Engineer: This site asks a binder to cover exposed hydrophobic side chains while satisfying the acidic and basic residues around them. The target is a DUF433 domain-containing protein from Cyanophyceae, and the binder is a nanobody, numbered sequentially along its chain.

Target: MQLVSREHIAIASDVRSGKPCIVGTRMAVEDVAVMNLKLGYSLVEISGKYDLSLASVYAAMAYYFDRRDEIDHRIAEEDELVEVLKQNHPSRLQEKLRQLRNE

Starting nanobody: EVQLVESGGGLVQAGGSLRLFCAASGFTASKAIMAWLRQAPGKRREWVALIDEDDITNYAKSVKDRFTISRDNAKNTVSLQMNSLKPEDTAIYFCAKIDPYDIGIDLSWGQGTQVTVSS

In silico complex, binder last:
Amino acid sequence: MQLVSREHIAIASDVRSGKPCIVGTRMAVEDVAVMNLKLGYSLVEISGKYDLSLASVYAAMAYYFDRRDEIDHRIAEEDELVEVLKQNHPSRLQEKLRQLRNE
Amino acid sequence: EVQLVESGGGLVQAGGSLRLFCAASGFTASKAIMAWLRQAPGKRREWVALIDEDDITNYAKSVKDRFTISRDNAKNTVSLQMNSLKPEDTAIYFCAKIDPYDIGIDLSWGQGTQVTVSS
Repeated sequence: MQLVSREHIAIASDVRSGKPCIVGTRMAVEDVAVMNLKLGYSLVEISGKYDLSLASVYAAMAYYFDRRDEIDHRIAEEDELVEVLKQNHPSRLQEKLRQLRNE
Repeated sequence: EVQLVESGGGLVQAGGSLRLFCAASGFTASKAIMAWLRQAPGKRREWVALIDEDDITNYAKSVKDRFTISRDNAKNTVSLQMNSLKPEDTAIYFCAKIDPYDIGIDLSWGQGTQVTVSS
């Protein structure tokens, strides 16, 4: 048996605090997963919006599904903190998130 | 380079108090969202306290009214006053900087400081 694949996902301690990212970018695997599974963006839309190869976007999803429990736990922990921060300044945090998402 | 160094941990009797300190470098802590998280043996990391860039504070239910987060802008430090400590508070405590991104946040944290509460 010969294993064949291209490496699309990397971890570097100085990129996104060590989150798995598409190689050469700051796009974390979990960002791709949230956009696709929670926000309803297609993988083609994500590829086009962030100028990522379609292969890299599919590799991010494959990586996510291989480690779904770990990544979902981190997303949930981060979402809890986001919800707490929204309670403090709902208009300012929401505006910043809208600018980052829709620009 | 962002660096966070926690200190002040140790062994304390139940009902006692400790104060933890976090020295921040590479950024201005008073302009950042800062938090304390903890990880007990065999458990997942959980947040305990947060202070935002406008000094609004939040606490996990398990520590509310016992813990107080504060910062000293002159020293670029964040601290956690822990009162009425329980054995359940035994954990490694991490100071964290929270950075917003498109979909959520990132956390940067230090090596942590051990707090052990004996009965």

Analyst: Every structure and binding outcome here is predicted, and none is measured. Initially, the nanobody's framework and CDR2 lie along the target helix bearing Leu81, Val84 and Leu85, while CDR3 also reaches the target's basic loop at Arg16 and Lys19. Each design modifies the incumbent, the best so far.

Engineer: What happens with Asp52 to His and Ile56 to Asn in CDR2, plus Asp106 to Tyr in CDR3?

Analyst: Predicted affinity falls sharply. The original CDR2 pair contacts target Asn88 and His89, and Asp106 forms salt bridges with target Arg16 and Lys19. Tyrosine lacks that charge, but no reliable pose emerges, and no single substitution can be blamed.

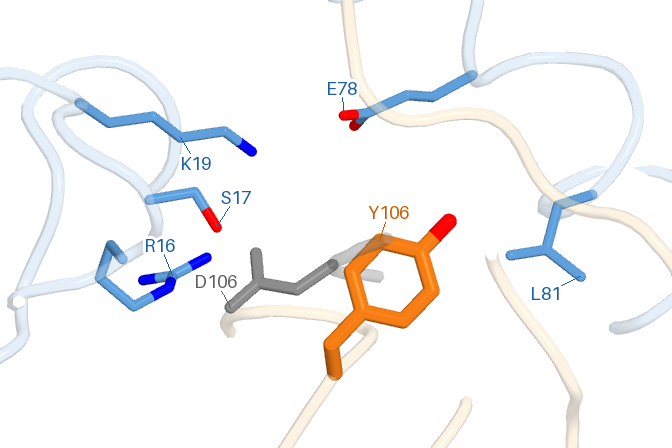
Asp106 to Tyr near target Arg16 and Lys19, with the old side chain gray, the new orange and target residues blue. Dashes in these pictures mark polar contacts in a single prediction; only those that persist from model to model count as bonds in the text.

Engineer: And Leu107 to Gln, in CDR3?

Analyst: It is a much poorer predicted binder. Leucine rests against target Leu81, whereas the variant cannot be placed confidently. A polar amide probably suits that hydrophobic surface badly.

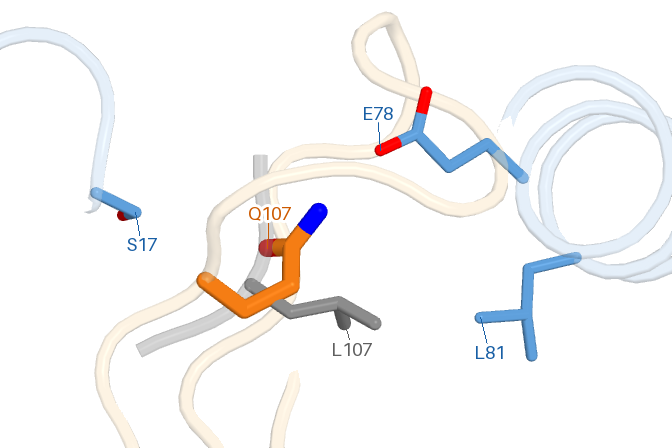
Leu107 to Gln, overlaid on the earlier pose, near target Leu81.

Engineer: What about Asp102 to Leu, Ile103 to Val and Leu107 to Gly, all in CDR3?

Analyst: Predicted affinity drops steeply, leaving the pose uncertain. The original residues hydrogen-bond to target Tyr50 and cover its Met35 and Leu81. Removing a carboxylate and trimming two hydrophobic side chains could undermine all three contacts.

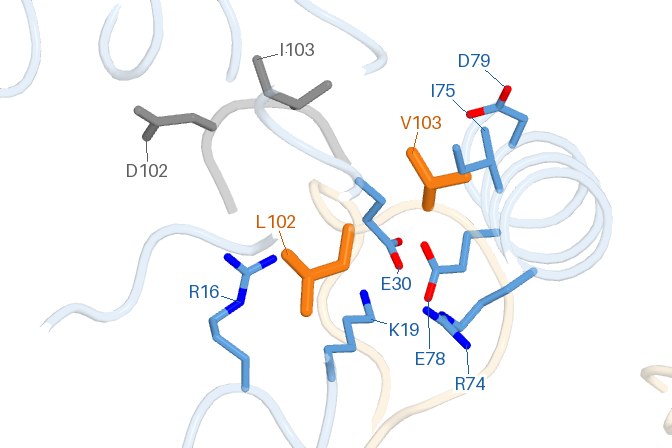
Ile103 to Val and Asp102 to Leu, overlaid on the earlier pose, with target Arg16, Lys19 and Glu78.

Engineer: Asp54 to Asn in CDR2, with Ile105 to Asp and Leu107 to Asn?

Analyst: This is a far poorer predicted binder, without a dependable pose. Ile105 normally sits against target Glu78, Leu81 and Val82, so aspartate would plausibly sacrifice packing and meet a like charge. The other substitutions may contribute too.

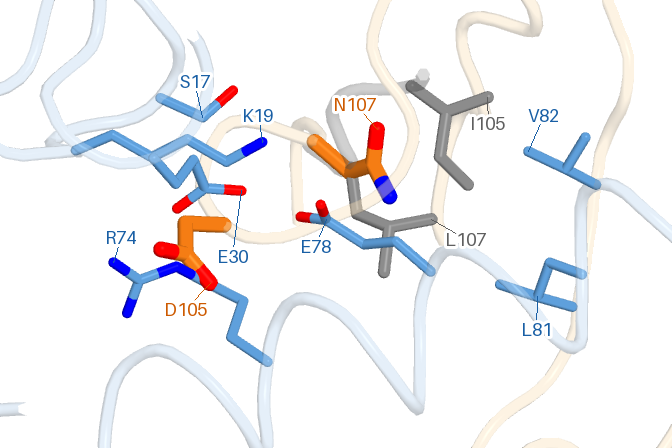
Ile105 to Asp and Leu107 to Asn, overlaid on the earlier pose, near target Glu78, Leu81 and Val82.

Engineer: How do Ile98 to Met, Ile103 to His and Gly104 to Ile fare in CDR3?

Analyst: Predicted affinity falls a long way. Ile103 meets target Asp31, Val34 and Met35, while the other two only graze the target. Bulk at 104 may distort the loop, but there is no trustworthy pose to show it.

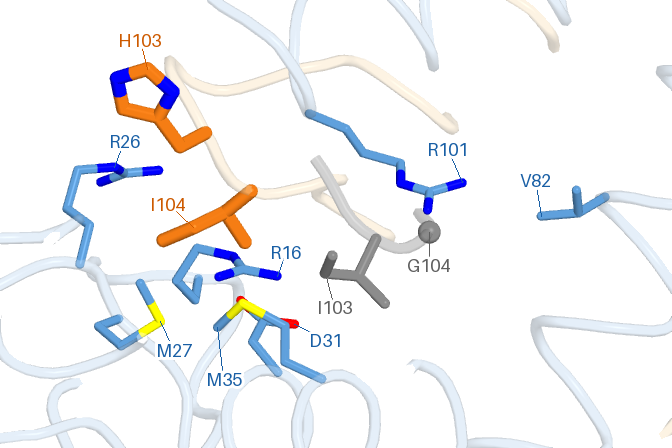
Ile103 to His and Gly104 to Ile, overlaid on the earlier pose, near target Asp31, Met35 and Val82.

Engineer: Ile103 to Leu alone?

Analyst: Predicted affinity rises, and this becomes the incumbent. Leucine keeps target Asp31 and Met35 but leaves Val34. Elsewhere, binder Leu50 gains target Val84, and binder Tyr101 loses its hydrogen bond to target Arg26. The different branching may fit better, though the contacts do not clearly explain the gain.

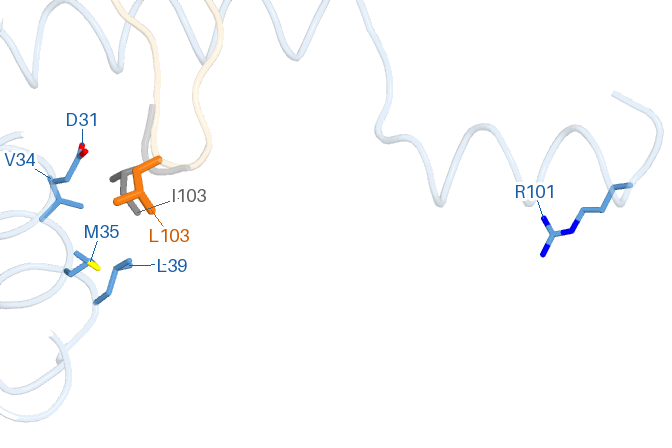
Ile103 to Leu near target Asp31, Val34 and Met35.

Engineer: What does Pro100 to Leu do in CDR3?

Analyst: It gives a better predicted binder and is carried forward. The incumbent's proline has no persistent contact, whereas leucine lies against target Lys96, probably using the hydrocarbon part of that side chain. Binder Tyr101 also regains its bond to target Arg26.

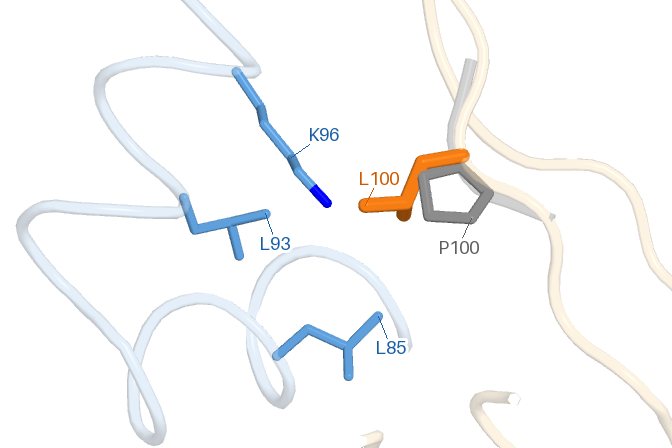
Pro100 to Leu near target Leu85, Leu93 and Lys96.

Engineer: And Leu107 to Asn by itself?

Analyst: Predicted affinity falls heavily, and no convincing pose remains. As with glutamine, the likely cost is losing hydrophobic cover over target Leu81.

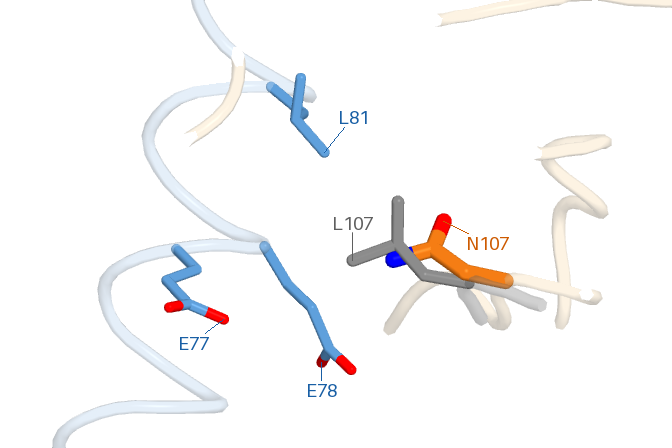
Leu107 to Asn near target Glu77, Glu78 and Leu81.

Engineer: Glu53 to Asp and Ile56 to Val in CDR2, with Tyr101 to Glu in CDR3?

Analyst: Predicted affinity rises, and all three enter the incumbent. Where tyrosine leans on target Arg16 and hydrogen-bonds to Arg26, glutamate forms salt bridges with both. Val56 keeps target Asn88 and adds His89, while position 53 makes no lasting contact either way. Charge pairing is a plausible cause, but it is not isolated.

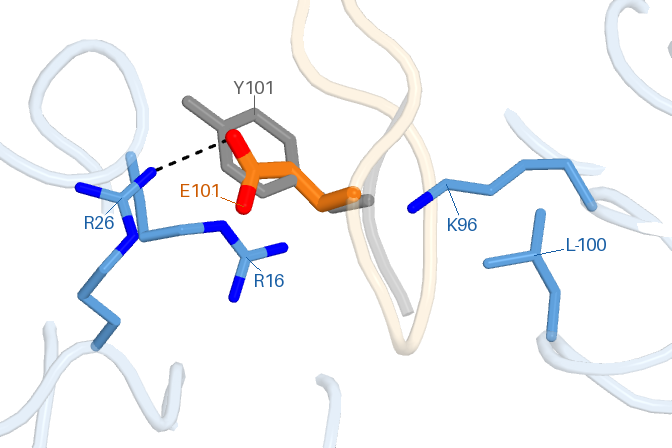
Tyr101 to Glu near target Arg16 and Arg26.

Engineer: What about Leu100 to Trp, Glu101 to Trp and Leu107 to Tyr?

Analyst: That makes a much poorer predicted binder. The rings reach more of the target, including Val82, Leu85 and Leu93, but the salt bridges from 101 disappear, as does binder Ser108's hydrogen bond to target Ser17. Extra packing apparently fails to compensate.

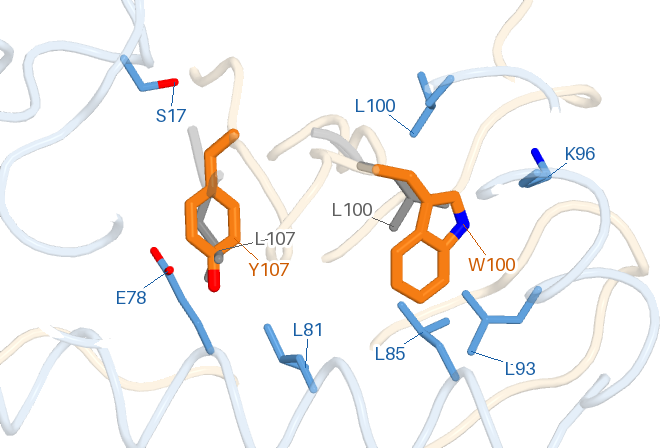
Leu107 to Tyr and Leu100 to Trp near target Leu81, Leu93 and Lys96.

Engineer: Asp54 to Asn alone?

Analyst: Predicted affinity is essentially unchanged, so the incumbent stays. Aspartate rests on target His89 and asparagine merely brushes it, suggesting that this charge matters little here.

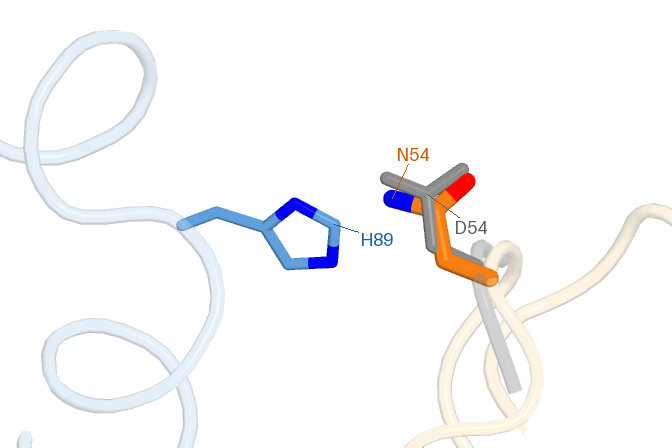
Asp54 to Asn beside target His89.

Engineer: Asp52 to Ser, Ile105 to Tyr and Leu107 to Trp?

Analyst: Predicted affinity plunges, with no credible pose. Asp52's hydrogen bond to target Asn88 is at risk, and two large rings may crowd the patch around target Leu81 that the aliphatic residues cover.

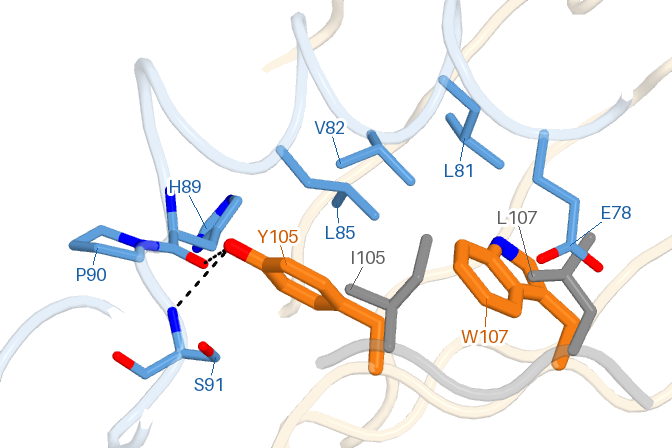
Ile105 to Tyr and Leu107 to Trp with target Leu81, Val82 and Leu85.

Engineer: How about Asp102 to Ser, Leu103 to Phe and Asp106 to Phe?

Analyst: The result is a far poorer predicted binder. Phe103 touches more of the target than leucine does, and Ser102 makes a backbone hydrogen bond with target Arg101. However, position 106 loses its salt bridges to target Arg16 and Lys19, and the pose shifts. Those changes may outweigh the additions.

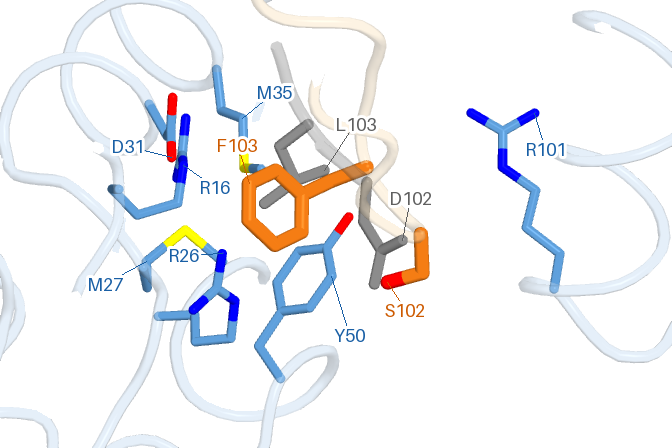
Leu103 to Phe and Asp102 to Ser near target Met27, Met35 and Arg101.

Engineer: Leu50 to Tyr, in CDR2?

Analyst: Predicted affinity falls substantially. Tyrosine keeps leucine's contact with target Leu85 and adds Val84 and Asn88. Yet binder Val56 loses target Asn88, and framework Trp47 loses its hydrogen bond to target Glu80. The ring seems to displace its neighbours.

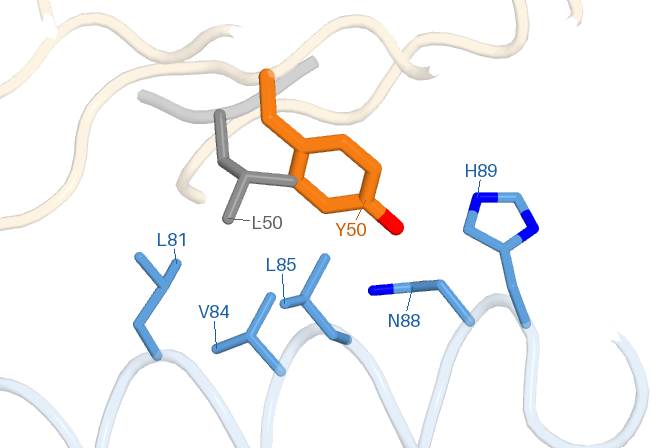
Leu50 to Tyr near target Val84, Leu85 and Asn88.

Engineer: Asn58 to Leu in CDR2, with Leu103 to Gly and Gly104 to Ser?

Analyst: Together they give a much poorer predicted binder. Leu58 cannot keep the hydrogen bond to target Asn88, and Gly103 abandons target Met27 and Asp31. A new bond from Ser104 to target Arg16 appears insufficient to offset this.

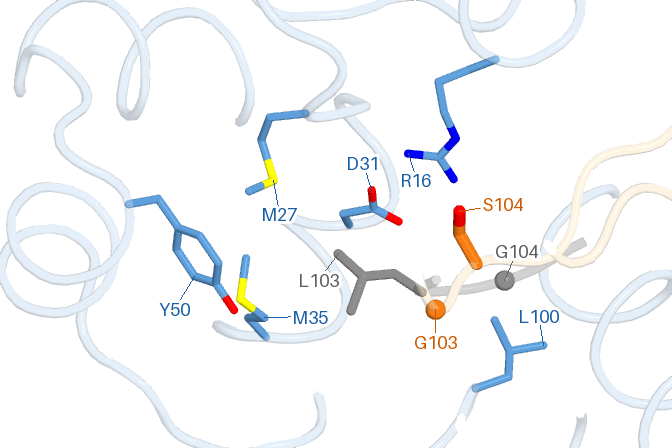
Leu103 to Gly and Gly104 to Ser near target Arg16, Met27 and Asp31.

Engineer: Asp54 to Thr, Leu100 to Trp and Leu103 to Lys?

Analyst: Predicted affinity drops sharply, which the contacts do not readily explain. Thr54 adds a hydrogen bond to target His89, Trp100 adds target Leu85 and Leu93, and Lys103 bonds to target Tyr50. Partly burying lysine's charge beside target Met35 is one possible cost.

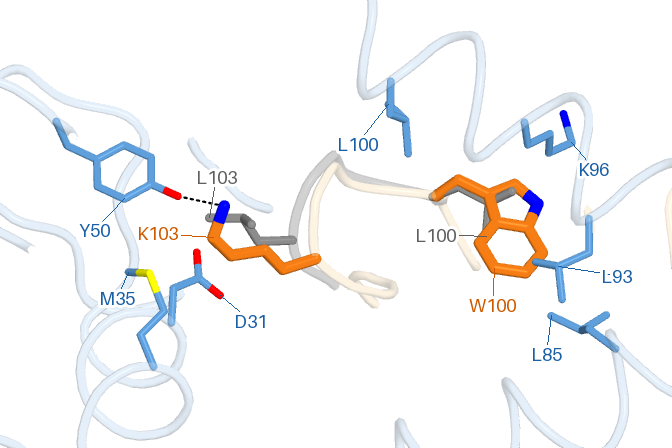
Leu103 to Lys and Leu100 to Trp near target Met35, Tyr50 and Lys96.

Engineer: What follows from Gly104 to Tyr?

Analyst: There is a large fall in predicted affinity. Glycine hardly meets the target, while tyrosine engages its Arg16 and Arg26. Binder Glu101 loses its salt bridge to that Arg16, so the ring probably competes with an existing partner.

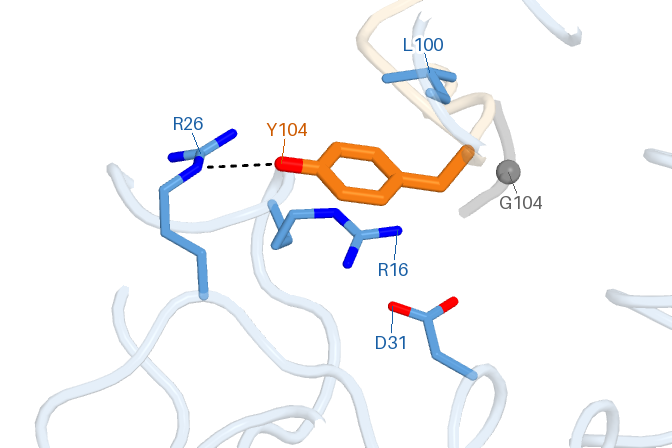
Gly104 to Tyr near target Arg16 and Arg26.

Engineer: Val56 to Ile, Leu100 to Pro and Gly104 to Ser?

Analyst: It is a far poorer predicted binder, and its placement is uncertain. Two substitutions restore starting residues, removing the leucine that meets target Lys96. Serine may also disfavor a backbone shape that glycine allows.

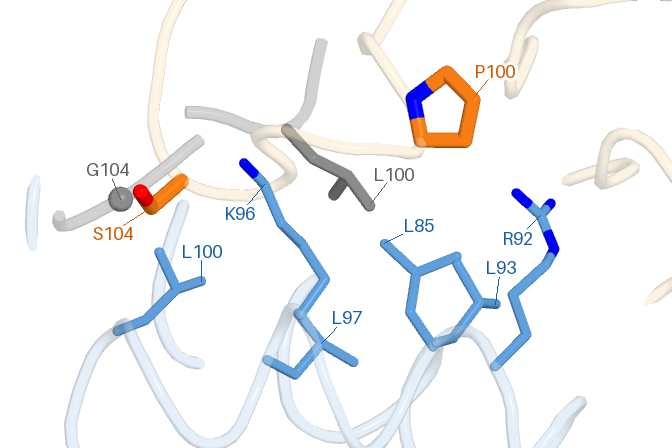
Leu100 to Pro and Gly104 to Ser, overlaid on the earlier pose, near target Leu93 and Lys96.

Engineer: And Asp52 to Thr, Glu101 to Ser and Asp102 to Glu?

Analyst: Predicted affinity falls, though less dramatically. Thr52 loses the bond to target Asn88, and Ser101 trades salt bridges for a hydrogen bond to target Arg16. Glu102 now pairs with target Arg26, perhaps compensating in part.

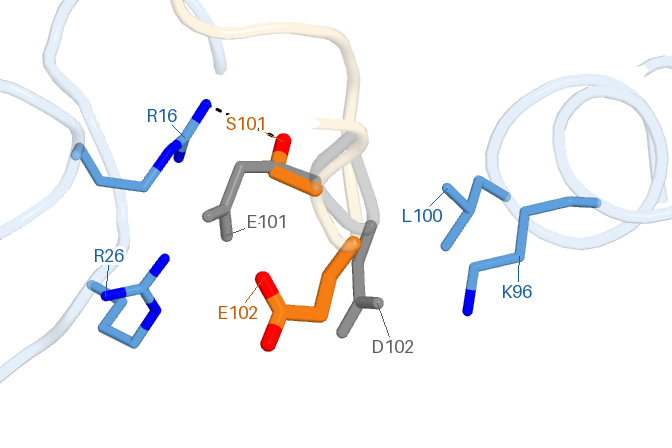
Glu101 to Ser and Asp102 to Glu near target Arg16 and Arg26.

Engineer: Which design is best overall?

Analyst: The one carrying Glu53 to Asp, Ile56 to Val, Pro100 to Leu, Tyr101 to Glu and Ile103 to Leu. It is a far better predicted binder than the start, with a confidently modelled interface.

Final nanobody: EVQLVESGGGLVQAGGSLRLFCAASGFTASKAIMAWLRQAPGKRREWVALIDDDDVTNYAKSVKDRFTISRDNAKNTVSLQMNSLKPEDTAIYFCAKIDLEDLGIDLSWGQGTQVTVSS

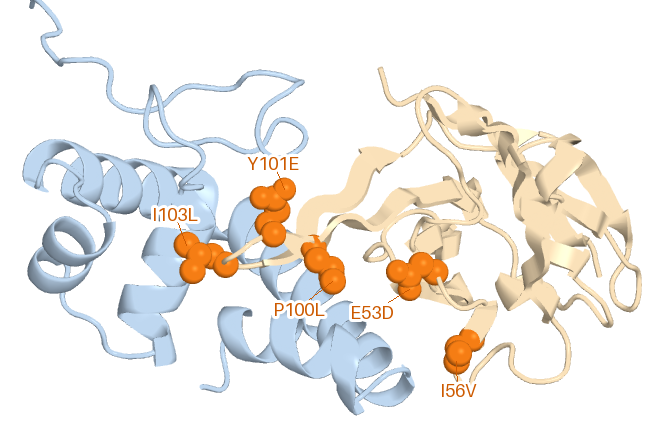
The final complex, with the target pale blue, the binder pale orange and side chains changed from the start as orange spheres.

Engineer: So what does this target want from a binder?

Analyst: The predictions favor aliphatic side chains on its helices: Ile105 and Leu107 over target Leu81, Leu50 on target Leu85, Leu100 against target Lys96, and Leu103 by target Asp31 and the nearby Met27. They favor acids at binder positions 101 and 106, facing target Arg16, Lys19 and Arg26. Binder Asp52 and Asn58 hydrogen-bond to target Asn88, while framework Arg45 pairs with target Glu77 and framework Trp47 covers the same helix. Binder position 54 tolerates a neutral amide.

The clearest things they disfavor in the binder are polar amides at 107 and tyrosine at 50 or 104, where leucine and glycine are preferred. Combined substitutions also argue against loading CDR3 with aromatics, especially in place of its paired acids.